Interviewer: The target is a nuclear transport factor 2 family protein from Cyanophyceae, or possibly one domain of it: MLPATELRTLIKIAADACQTKNAKAFASLFTATGELIIPGYRFVGKEEIEQVTHSYLGACESVTITIQRIIVEGNQAVVEWVWSSVEKETGKQTYAENAIVVNFKAGAIARWREYSDKKTVNRKP

The starting binder is a nanobody, numbered sequentially along its chain: QVQLQESGGGLVQAGGSLRLSCAASGNIFGLSLFGWYRQAPGKEREFVASILSKHNIKYADSVKGRFTISRDNAKNTVYLQMNSLKPEDTAVYYCAVTKPGDVFGGDDHAYWGQGTQVTVSS

The two are predicted to dock like this:
Amino acid sequence: MLPATELRTLIKIAADACQTKNAKAFASLFTATGELIIPGYRFVGKEEIEQVTHSYLGACESVTITIQRIIVEGNQAVVEWVWSSVEKETGKQTYAENAIVVNFKAGAIARWREYSDKKTVNRKP
Amino acid sequence: QVQLQESGGGLVQAGGSLRLSCAASGNIFGLSLFGWYRQAPGKEREFVASILSKHNIKYADSVKGRFTISRDNAKNTVYLQMNSLKPEDTAVYYCAVTKPGDVFGGDDHAYWGQGTQVTVSS
């Protein structure tokens, strides 16, 4: 069982991978059978996680994540963060207040389950 | 901009089979959610099947076991194999796709094809 500081560091690395649009870095944090679960969808294994993350981040001009807090208990964490992104084709802005339940196994992410309160806001002229 | 073209519709006897195709063109990056929907005269459009990945395939209860959705990523084409067709399957079938930027946000922003008619005679 890793110390809480190491689990917090893994979560910060995940956020940075998203902000730098590095889907491979994000997927590399997962176990070989790791799960990424978002509303309505479940992705299993590094390859599928990298593919979906690449597709989503590739559509974004920019991604900014502000971590609000990280609660750690044993080999689990709950992350609250704010996601802000701008879509390349349209300039559409998305704000999402996410709660993420993360389960760790052997120093990697075994499950990343997101709950999302999302708003889409167009940039004011 | 994404454009969708359905094909493969037609007239078929009950118990027969048809295979619908939906070819996507335009700016599609990687993994996109494709769906098939249908609308019979005088009824609301209803969900038939969707595919995002091999772990993310869904079917309406009315078609489960008879219809199979699949995709060919190299061709940006999705298919609906329809077996054991019934007169109740008669409808215009539409393909829809949600771009990667919209798939995870919960918005209903989808691009739609023009539709292809499927008629199942008894």

Where does it sit?

Designer: On a patch where the target's strand residues Ile38, Tyr41 and Phe43 meet its helix residues Val52 and Tyr56. Phe104, in the binder's CDR3, lies against them all. Nearby, CDR2 hydrogen bonds to the target's Glu48, and CDR3 forms salt bridges with the target's Glu89 and Lys92. Every structure and outcome here is computed, and none is measured.

Interviewer: Each step alters the parent, the best design so far. What does S53P do in CDR2?

Designer: It makes a poorer predicted binder. The parent's Ser53 hydrogen bonds to the target's Glu48, and the variant has no reliable pose. Proline lacks the hydroxyl and restricts the backbone, and either could matter.

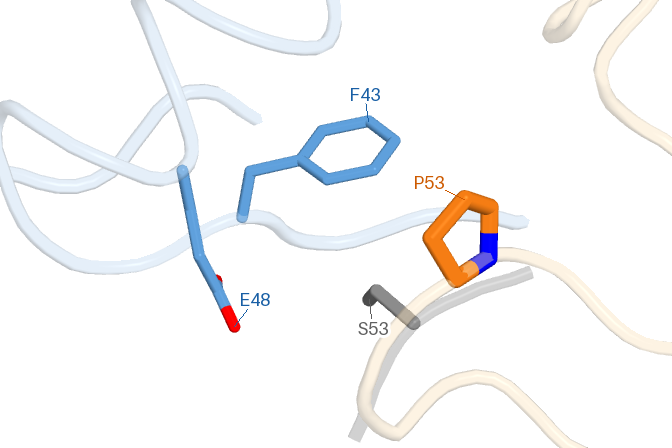
S53P near the target's Phe43 and Glu48, with the old side chain gray, the new one orange and target residues blue. In every panel, a dashed line is a polar contact in that particular model; the discussion ignores those that don't recur across predictions.

Interviewer: What about L33F in CDR1, with D102T and F104Y in CDR3?

Designer: That is a poorer predicted binder, and its placement is uncertain. In the parent, Leu33 grazes the target's Tyr41, Asp102 sits near the like-charged Glu87, and Phe104 occupies the hydrophobic patch. A tyrosine hydroxyl may be awkward to bury there, but the substitutions can't be judged separately.

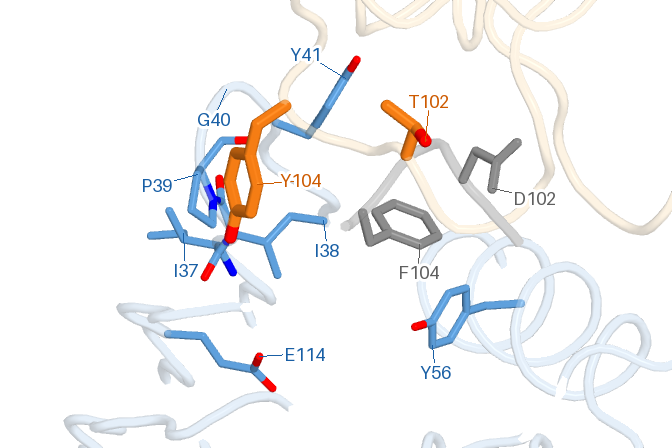
F104Y and D102T laid onto the parent's pose, near the target's Ile38, Tyr41 and Tyr56.

Interviewer: And L31Y, in CDR1?

Designer: Predicted binding is about the same. Leu31 rests on the target's Val52, with a backbone hydrogen bond to Ser55. Tyrosine trades that bond for one to Glu48 and also reaches Phe43 and Gln51, while the binder's Asp107 loses its salt bridge with the target's Lys92. Gains and losses may cancel, and leucine stays.

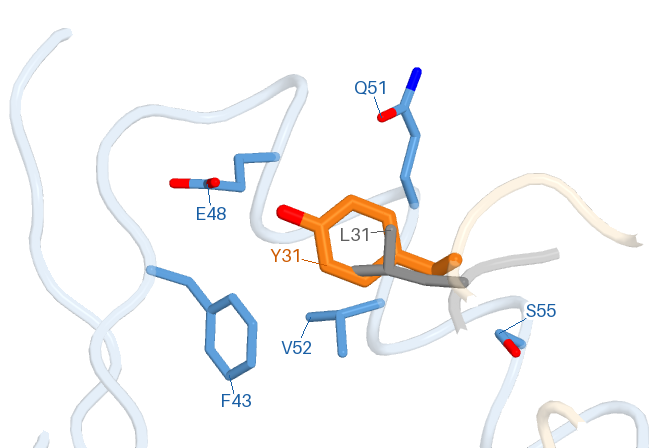
L31Y beside the target's Phe43, Glu48, Gln51, Val52 and Ser55.

Interviewer: Suppose S53D, F104V and G105T come together.

Designer: The result is a poorer predicted binder, with no dependable pose. Aspartate would put a negative charge where serine bonds to the target's Glu48, and valine would cover less of the hydrophobic patch than Phe104. Both are plausible costs, though threonine also replaces a flexible CDR3 glycine near the target's Lys118.

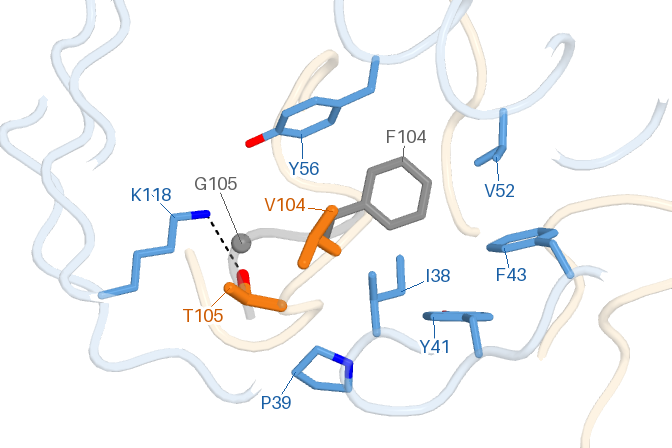
F104V and G105T with the target's Ile38, Tyr41, Phe43, Tyr56 and Lys118.

Interviewer: How does S53D fare with H55N and G105V?

Designer: This too is a poorer predicted binder that can't be placed reliably. His55, in CDR2, leans on the target's Val44 and, like Ser53, hydrogen bonds to Glu48. Changing both partners of that glutamate may be costly, although valine at binder position 105 could contribute.

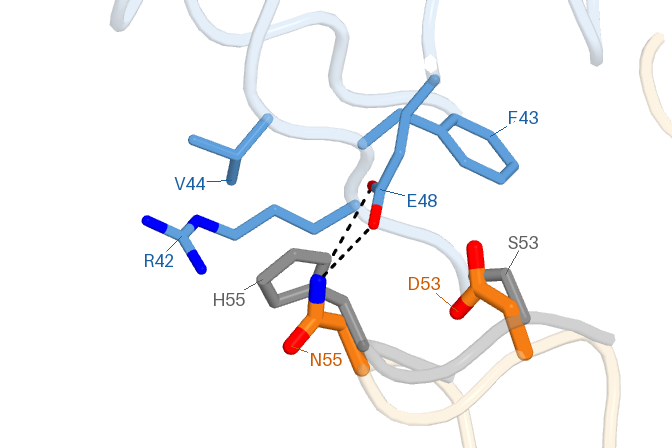
H55N and S53D near the target's Arg42, Phe43, Val44 and Glu48.

Interviewer: And L31N with H55N and K58S?

Designer: The parent stands, since this is a poorer predicted binder with an unresolved pose. A polar asparagine replaces the leucine against the target's Val52, and the histidine facing Glu48 goes again. Lys58, in CDR2, only brushes the target's Gly40, so I suspect the other substitutions more, without proof.

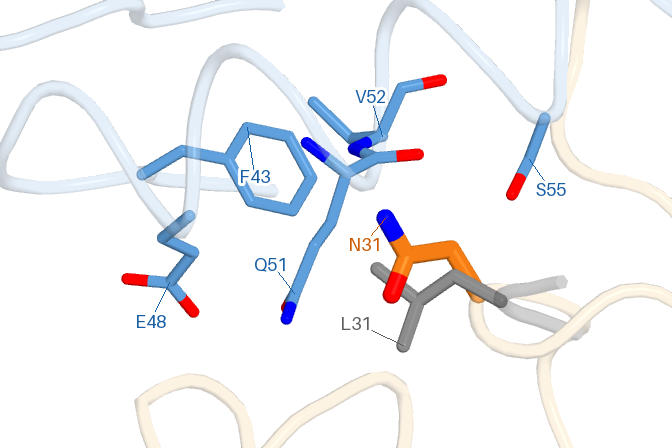
L31N laid onto the parent's pose, near the target's Gln51, Val52 and Ser55.

Interviewer: What does G105Q do alone?

Designer: It gives a better predicted binder and becomes the parent. Glycine hardly meets the target's Lys118, whereas glutamine reaches out to hydrogen bond with Thr94. A long, neutral, polar side chain seems to suit this polar edge of the site.

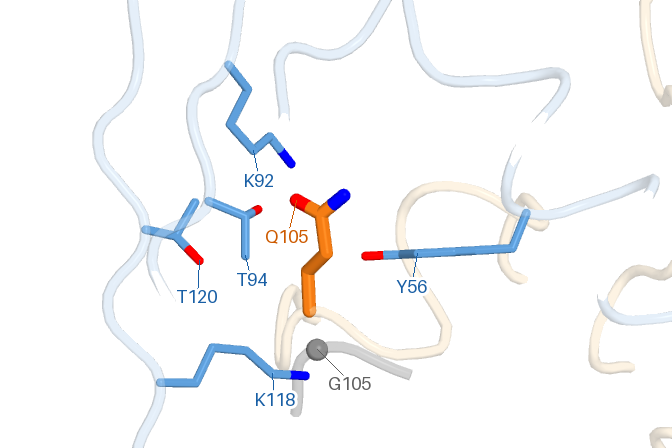
G105Q among the target's Tyr56, Lys92, Thr94, Lys118 and Thr120.

Interviewer: Next come L52M in CDR2, and G101K and V103A in CDR3.

Designer: Together they make a better predicted binder, and all are carried forward. Met52 lies on the target's Tyr41 and Phe43, as leucine does. Where glycine makes only glancing contact, Lys101 packs against the target's Tyr56 and forms a salt bridge with Glu87. Ala103 withdraws from the target's Tyr41, and the binder's Phe104 loses a backbone hydrogen bond to Lys118. The lysine is an appealing explanation, but this step doesn't isolate it.

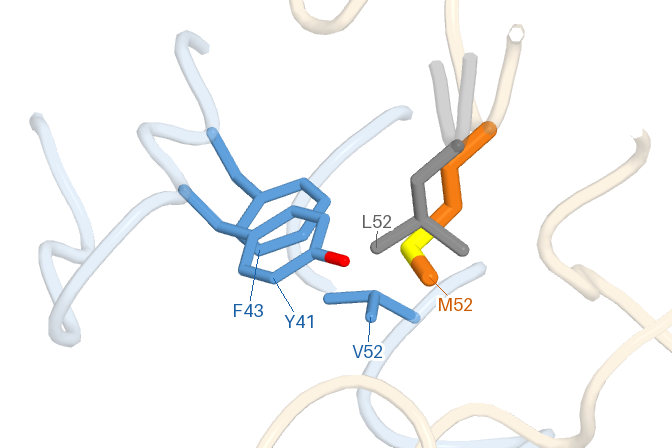
L52M against the target's Tyr41, Phe43 and Val52.

Interviewer: What happens with S53Y?

Designer: We get a poorer predicted binder. Tyrosine spreads over the target's Phe43, Glu48, Gln51 and Val52, but gives up serine's hydrogen bond to Glu48. The binder's Leu31 also loses its packing on the target's Gln51 and Val52, as if crowded out. New contacts from the binder's Phe29, Gly30 and Lys54 apparently don't compensate.

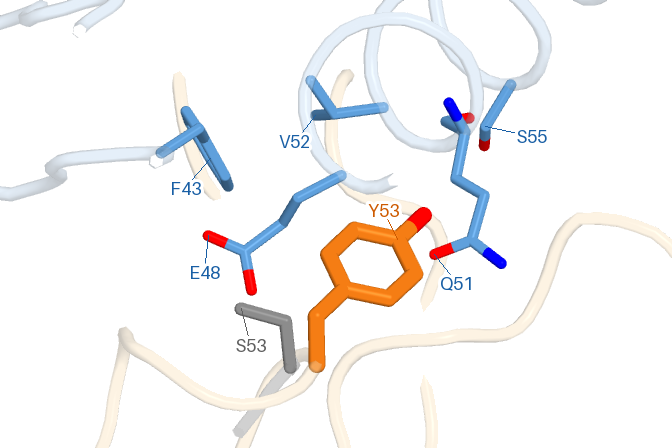
S53Y beside the target's Phe43, Glu48, Gln51 and Val52.

Interviewer: How about L31V, S53D and F104V?

Designer: That variant is a far poorer predicted binder. Asp53 sets its charge beside the target's Glu48 instead of bonding to it, and the binder's His55 stops packing there. Val104 no longer reaches the target's Phe43 or Val52, and Val31 loses Phe43 and the backbone bond to Ser55. Repulsion and thinner hydrophobic packing probably both hurt, despite some contacts gained elsewhere.

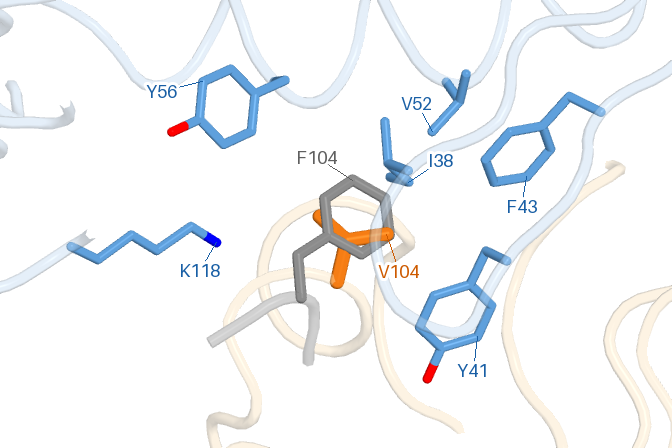
F104V with the target's Ile38, Tyr41, Phe43, Val52 and Tyr56.

Interviewer: A103V puts the original valine back. What follows?

Designer: A poorer predicted binder, so alanine stays. Valine restores packing on the target's Tyr41, which the binder's Leu33 now meets too, but Phe104 loses its own contact with that ring. A small residue at 103 may leave the phenylalanine room to settle.

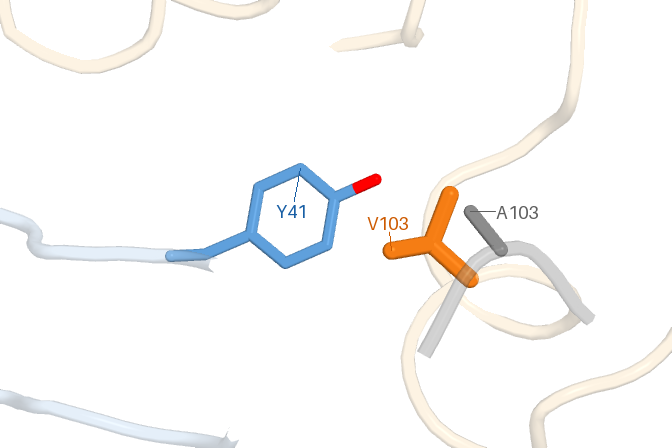
A103V next to the target's Tyr41.

Interviewer: And M52I, H55R and K101V?

Designer: The combination is a poorer predicted binder. Ile52 keeps methionine's aromatic partners. Arg55 forms a salt bridge with the target's Glu48, but also approaches the positive Arg42. Val101 still meets the target's Tyr56, yet loses Glu87. Either charge effect might outweigh the hydrogen bonds gained by the binder's Phe104 and Gln105.

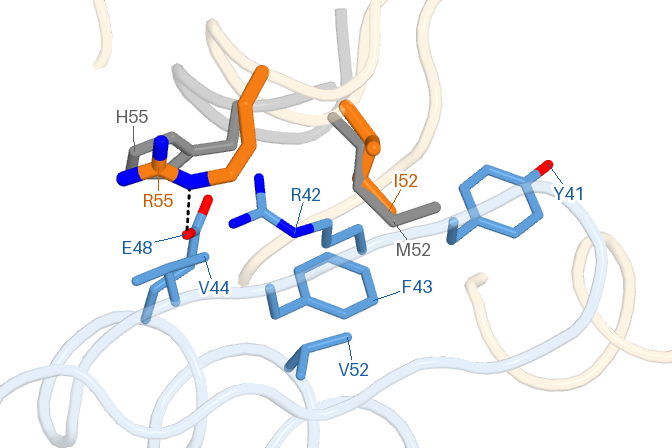
H55R and M52I near the target's Tyr41, Arg42, Phe43, Val44 and Glu48.

Interviewer: What does P100V do in CDR3?

Designer: It yields a better predicted binder, our new parent. Proline by now only skims the target's Ser55, while valine packs against Tyr56. The binder's Phe29, in CDR1, also gains contact with the target's His54, Ser55 and Gly58. Better nonpolar packing or a less constrained loop could account for it.

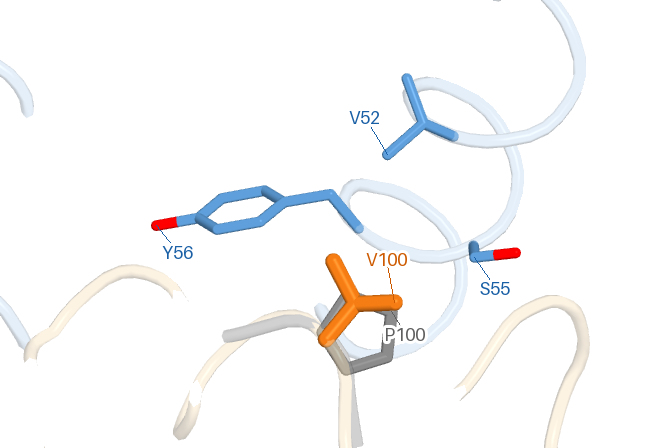
P100V beside the target's Val52, Ser55 and Tyr56.

Interviewer: And D107E, further along that loop?

Designer: Predicted binding is essentially unchanged, and aspartate stays. In these models neither side chain holds a lasting contact with the target, so lengthening the acid seems to offer little.

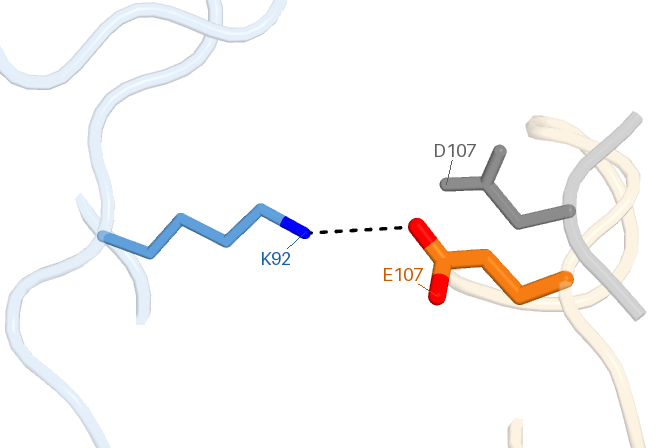
D107E with the target's Lys92.

Interviewer: What about N56Y in CDR2 with G106L in CDR3?

Designer: A far poorer predicted binder results, with no trustworthy pose. Asn56 nestles against the target's Tyr41 and Phe43 and hydrogen bonds to the backbone of Arg42, an arrangement a bulky ring would struggle to copy. Gly106 has no stable target contact, but may let the loop bend, so either substitution could be responsible.

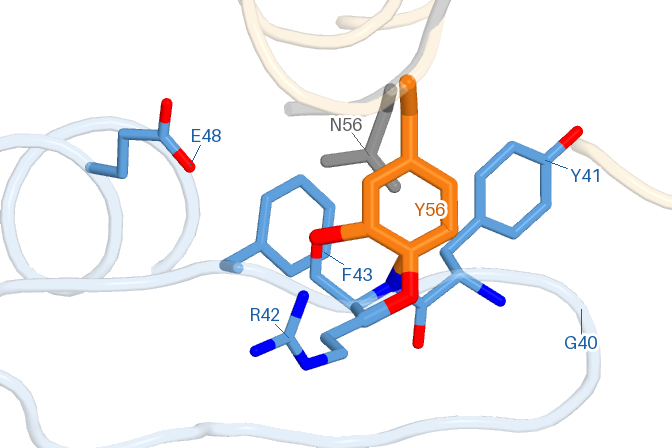
N56Y near the target's Gly40, Tyr41, Arg42 and Phe43.

Interviewer: Take S32N in CDR1 with K101H.

Designer: The pair gives a better predicted binder, and both are kept. His101 gives up lysine's salt bridge with the target's Glu87 and hydrogen bond to Thr94, but still packs on Tyr56 and Glu87 and now bonds to the Tyr56 backbone. The binder's Asn56 gains a hydrogen bond to the target's Glu48, and its Asp102 and Gln105 engage the target's Lys92, while its Phe29 lets go. Position 32 makes no sustained contact either way, which points toward histidine without excluding an indirect effect of asparagine.

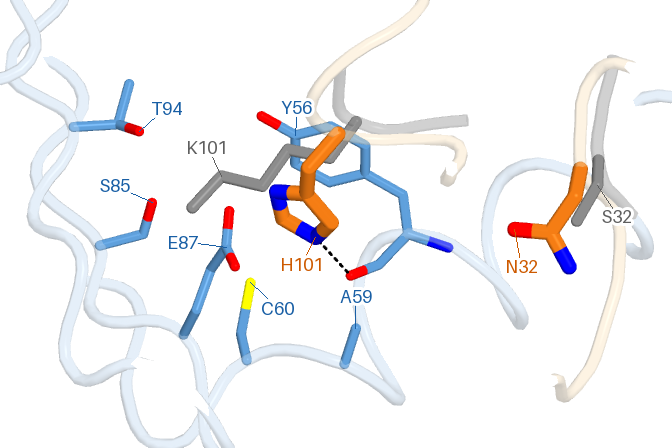
K101H and S32N, with the target's Tyr56, Ala59, Glu87 and Thr94.

Interviewer: How does N27L do in CDR1?

Designer: It is neither a better nor a poorer predicted binder, so asparagine remains. Asn27 packs and hydrogen bonds with the target's Glu89, which leucine scarcely reaches. That bond appears to contribute little.

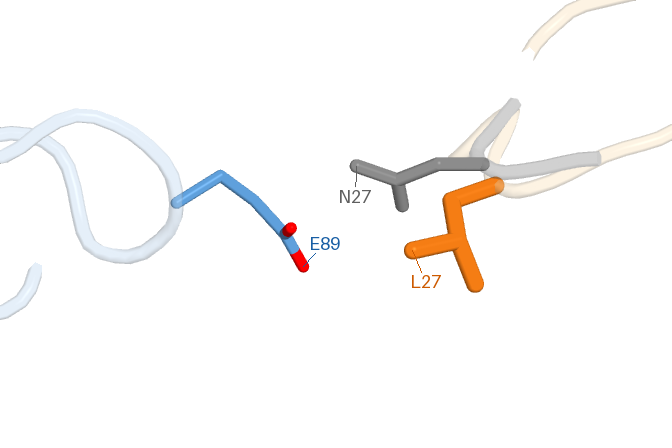
N27L near the target's Glu89.

Interviewer: And L33H, M52T and Q105A?

Designer: They make a far poorer predicted binder whose position is uncertain. Alanine can't form glutamine's hydrogen bonds to the target's Lys92 and Thr120. Threonine offers less nonpolar surface to the target's Tyr41 and Phe43, and histidine adds polarity near Tyr41. The individual costs are unknown.

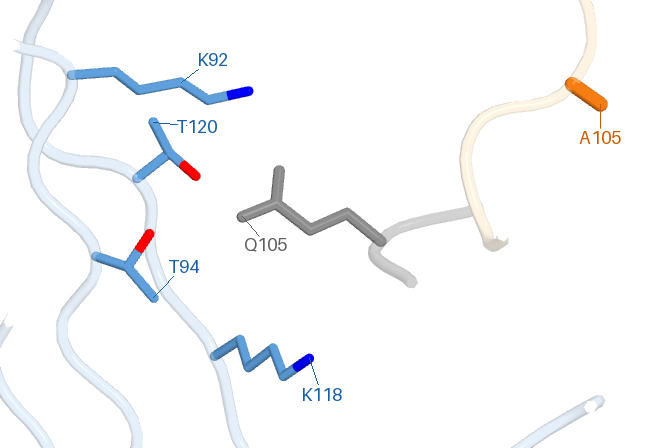
Q105A laid onto the parent's pose, near the target's Lys92, Thr94, Lys118 and Thr120.

Interviewer: Which design comes out best overall?

Designer: The one carrying S32N, L52M, P100V, G101H, V103A and G105Q relative to the start. It is a far better predicted binder than the starting nanobody, with a confidently modelled interface.

Its sequence is: QVQLQESGGGLVQAGGSLRLSCAASGNIFGLNLFGWYRQAPGKEREFVASIMSKHNIKYADSVKGRFTISRDNAKNTVYLQMNSLKPEDTAVYYCAVTKVHDAFQGDDHAYWGQGTQVTVSS

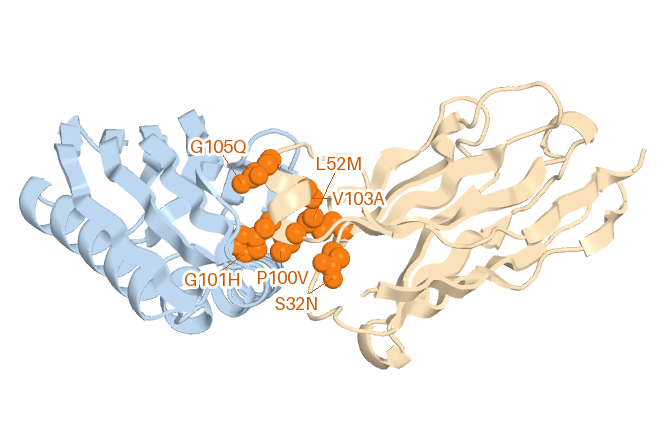
The whole final complex, with the target pale blue, the binder pale orange and side chains that differ from the start as orange spheres.

Interviewer: So what does this target want from a binder?

Designer: The predictions favor a hydrophobic center, with Phe104 across the target's Ile38, Tyr41, Phe43, Val52 and Tyr56, and a small Ala103 beside it. The binder's Met52 covers the target's Tyr41 and Phe43, its Leu31 meets Val52, and its Val100 and His101 lie against Tyr56.

Around that center, they favor well-placed polar groups. The binder's Ser53, His55 and Asn56 hydrogen bond to the target's Glu48, and its Gln105 reaches the target's Lys92 and Thr120. Positions 27 and 107 tolerate the changes tried, and 31 accepts tyrosine.

They argue against proline or tyrosine at 53 and valine at 103. Less directly, since these changes come in groups, they discourage an acid facing the target's Glu48, shrinking Phe104, and bulk at binder position 56. Extra contact seems to help only when it leaves the neighboring side chains well seated.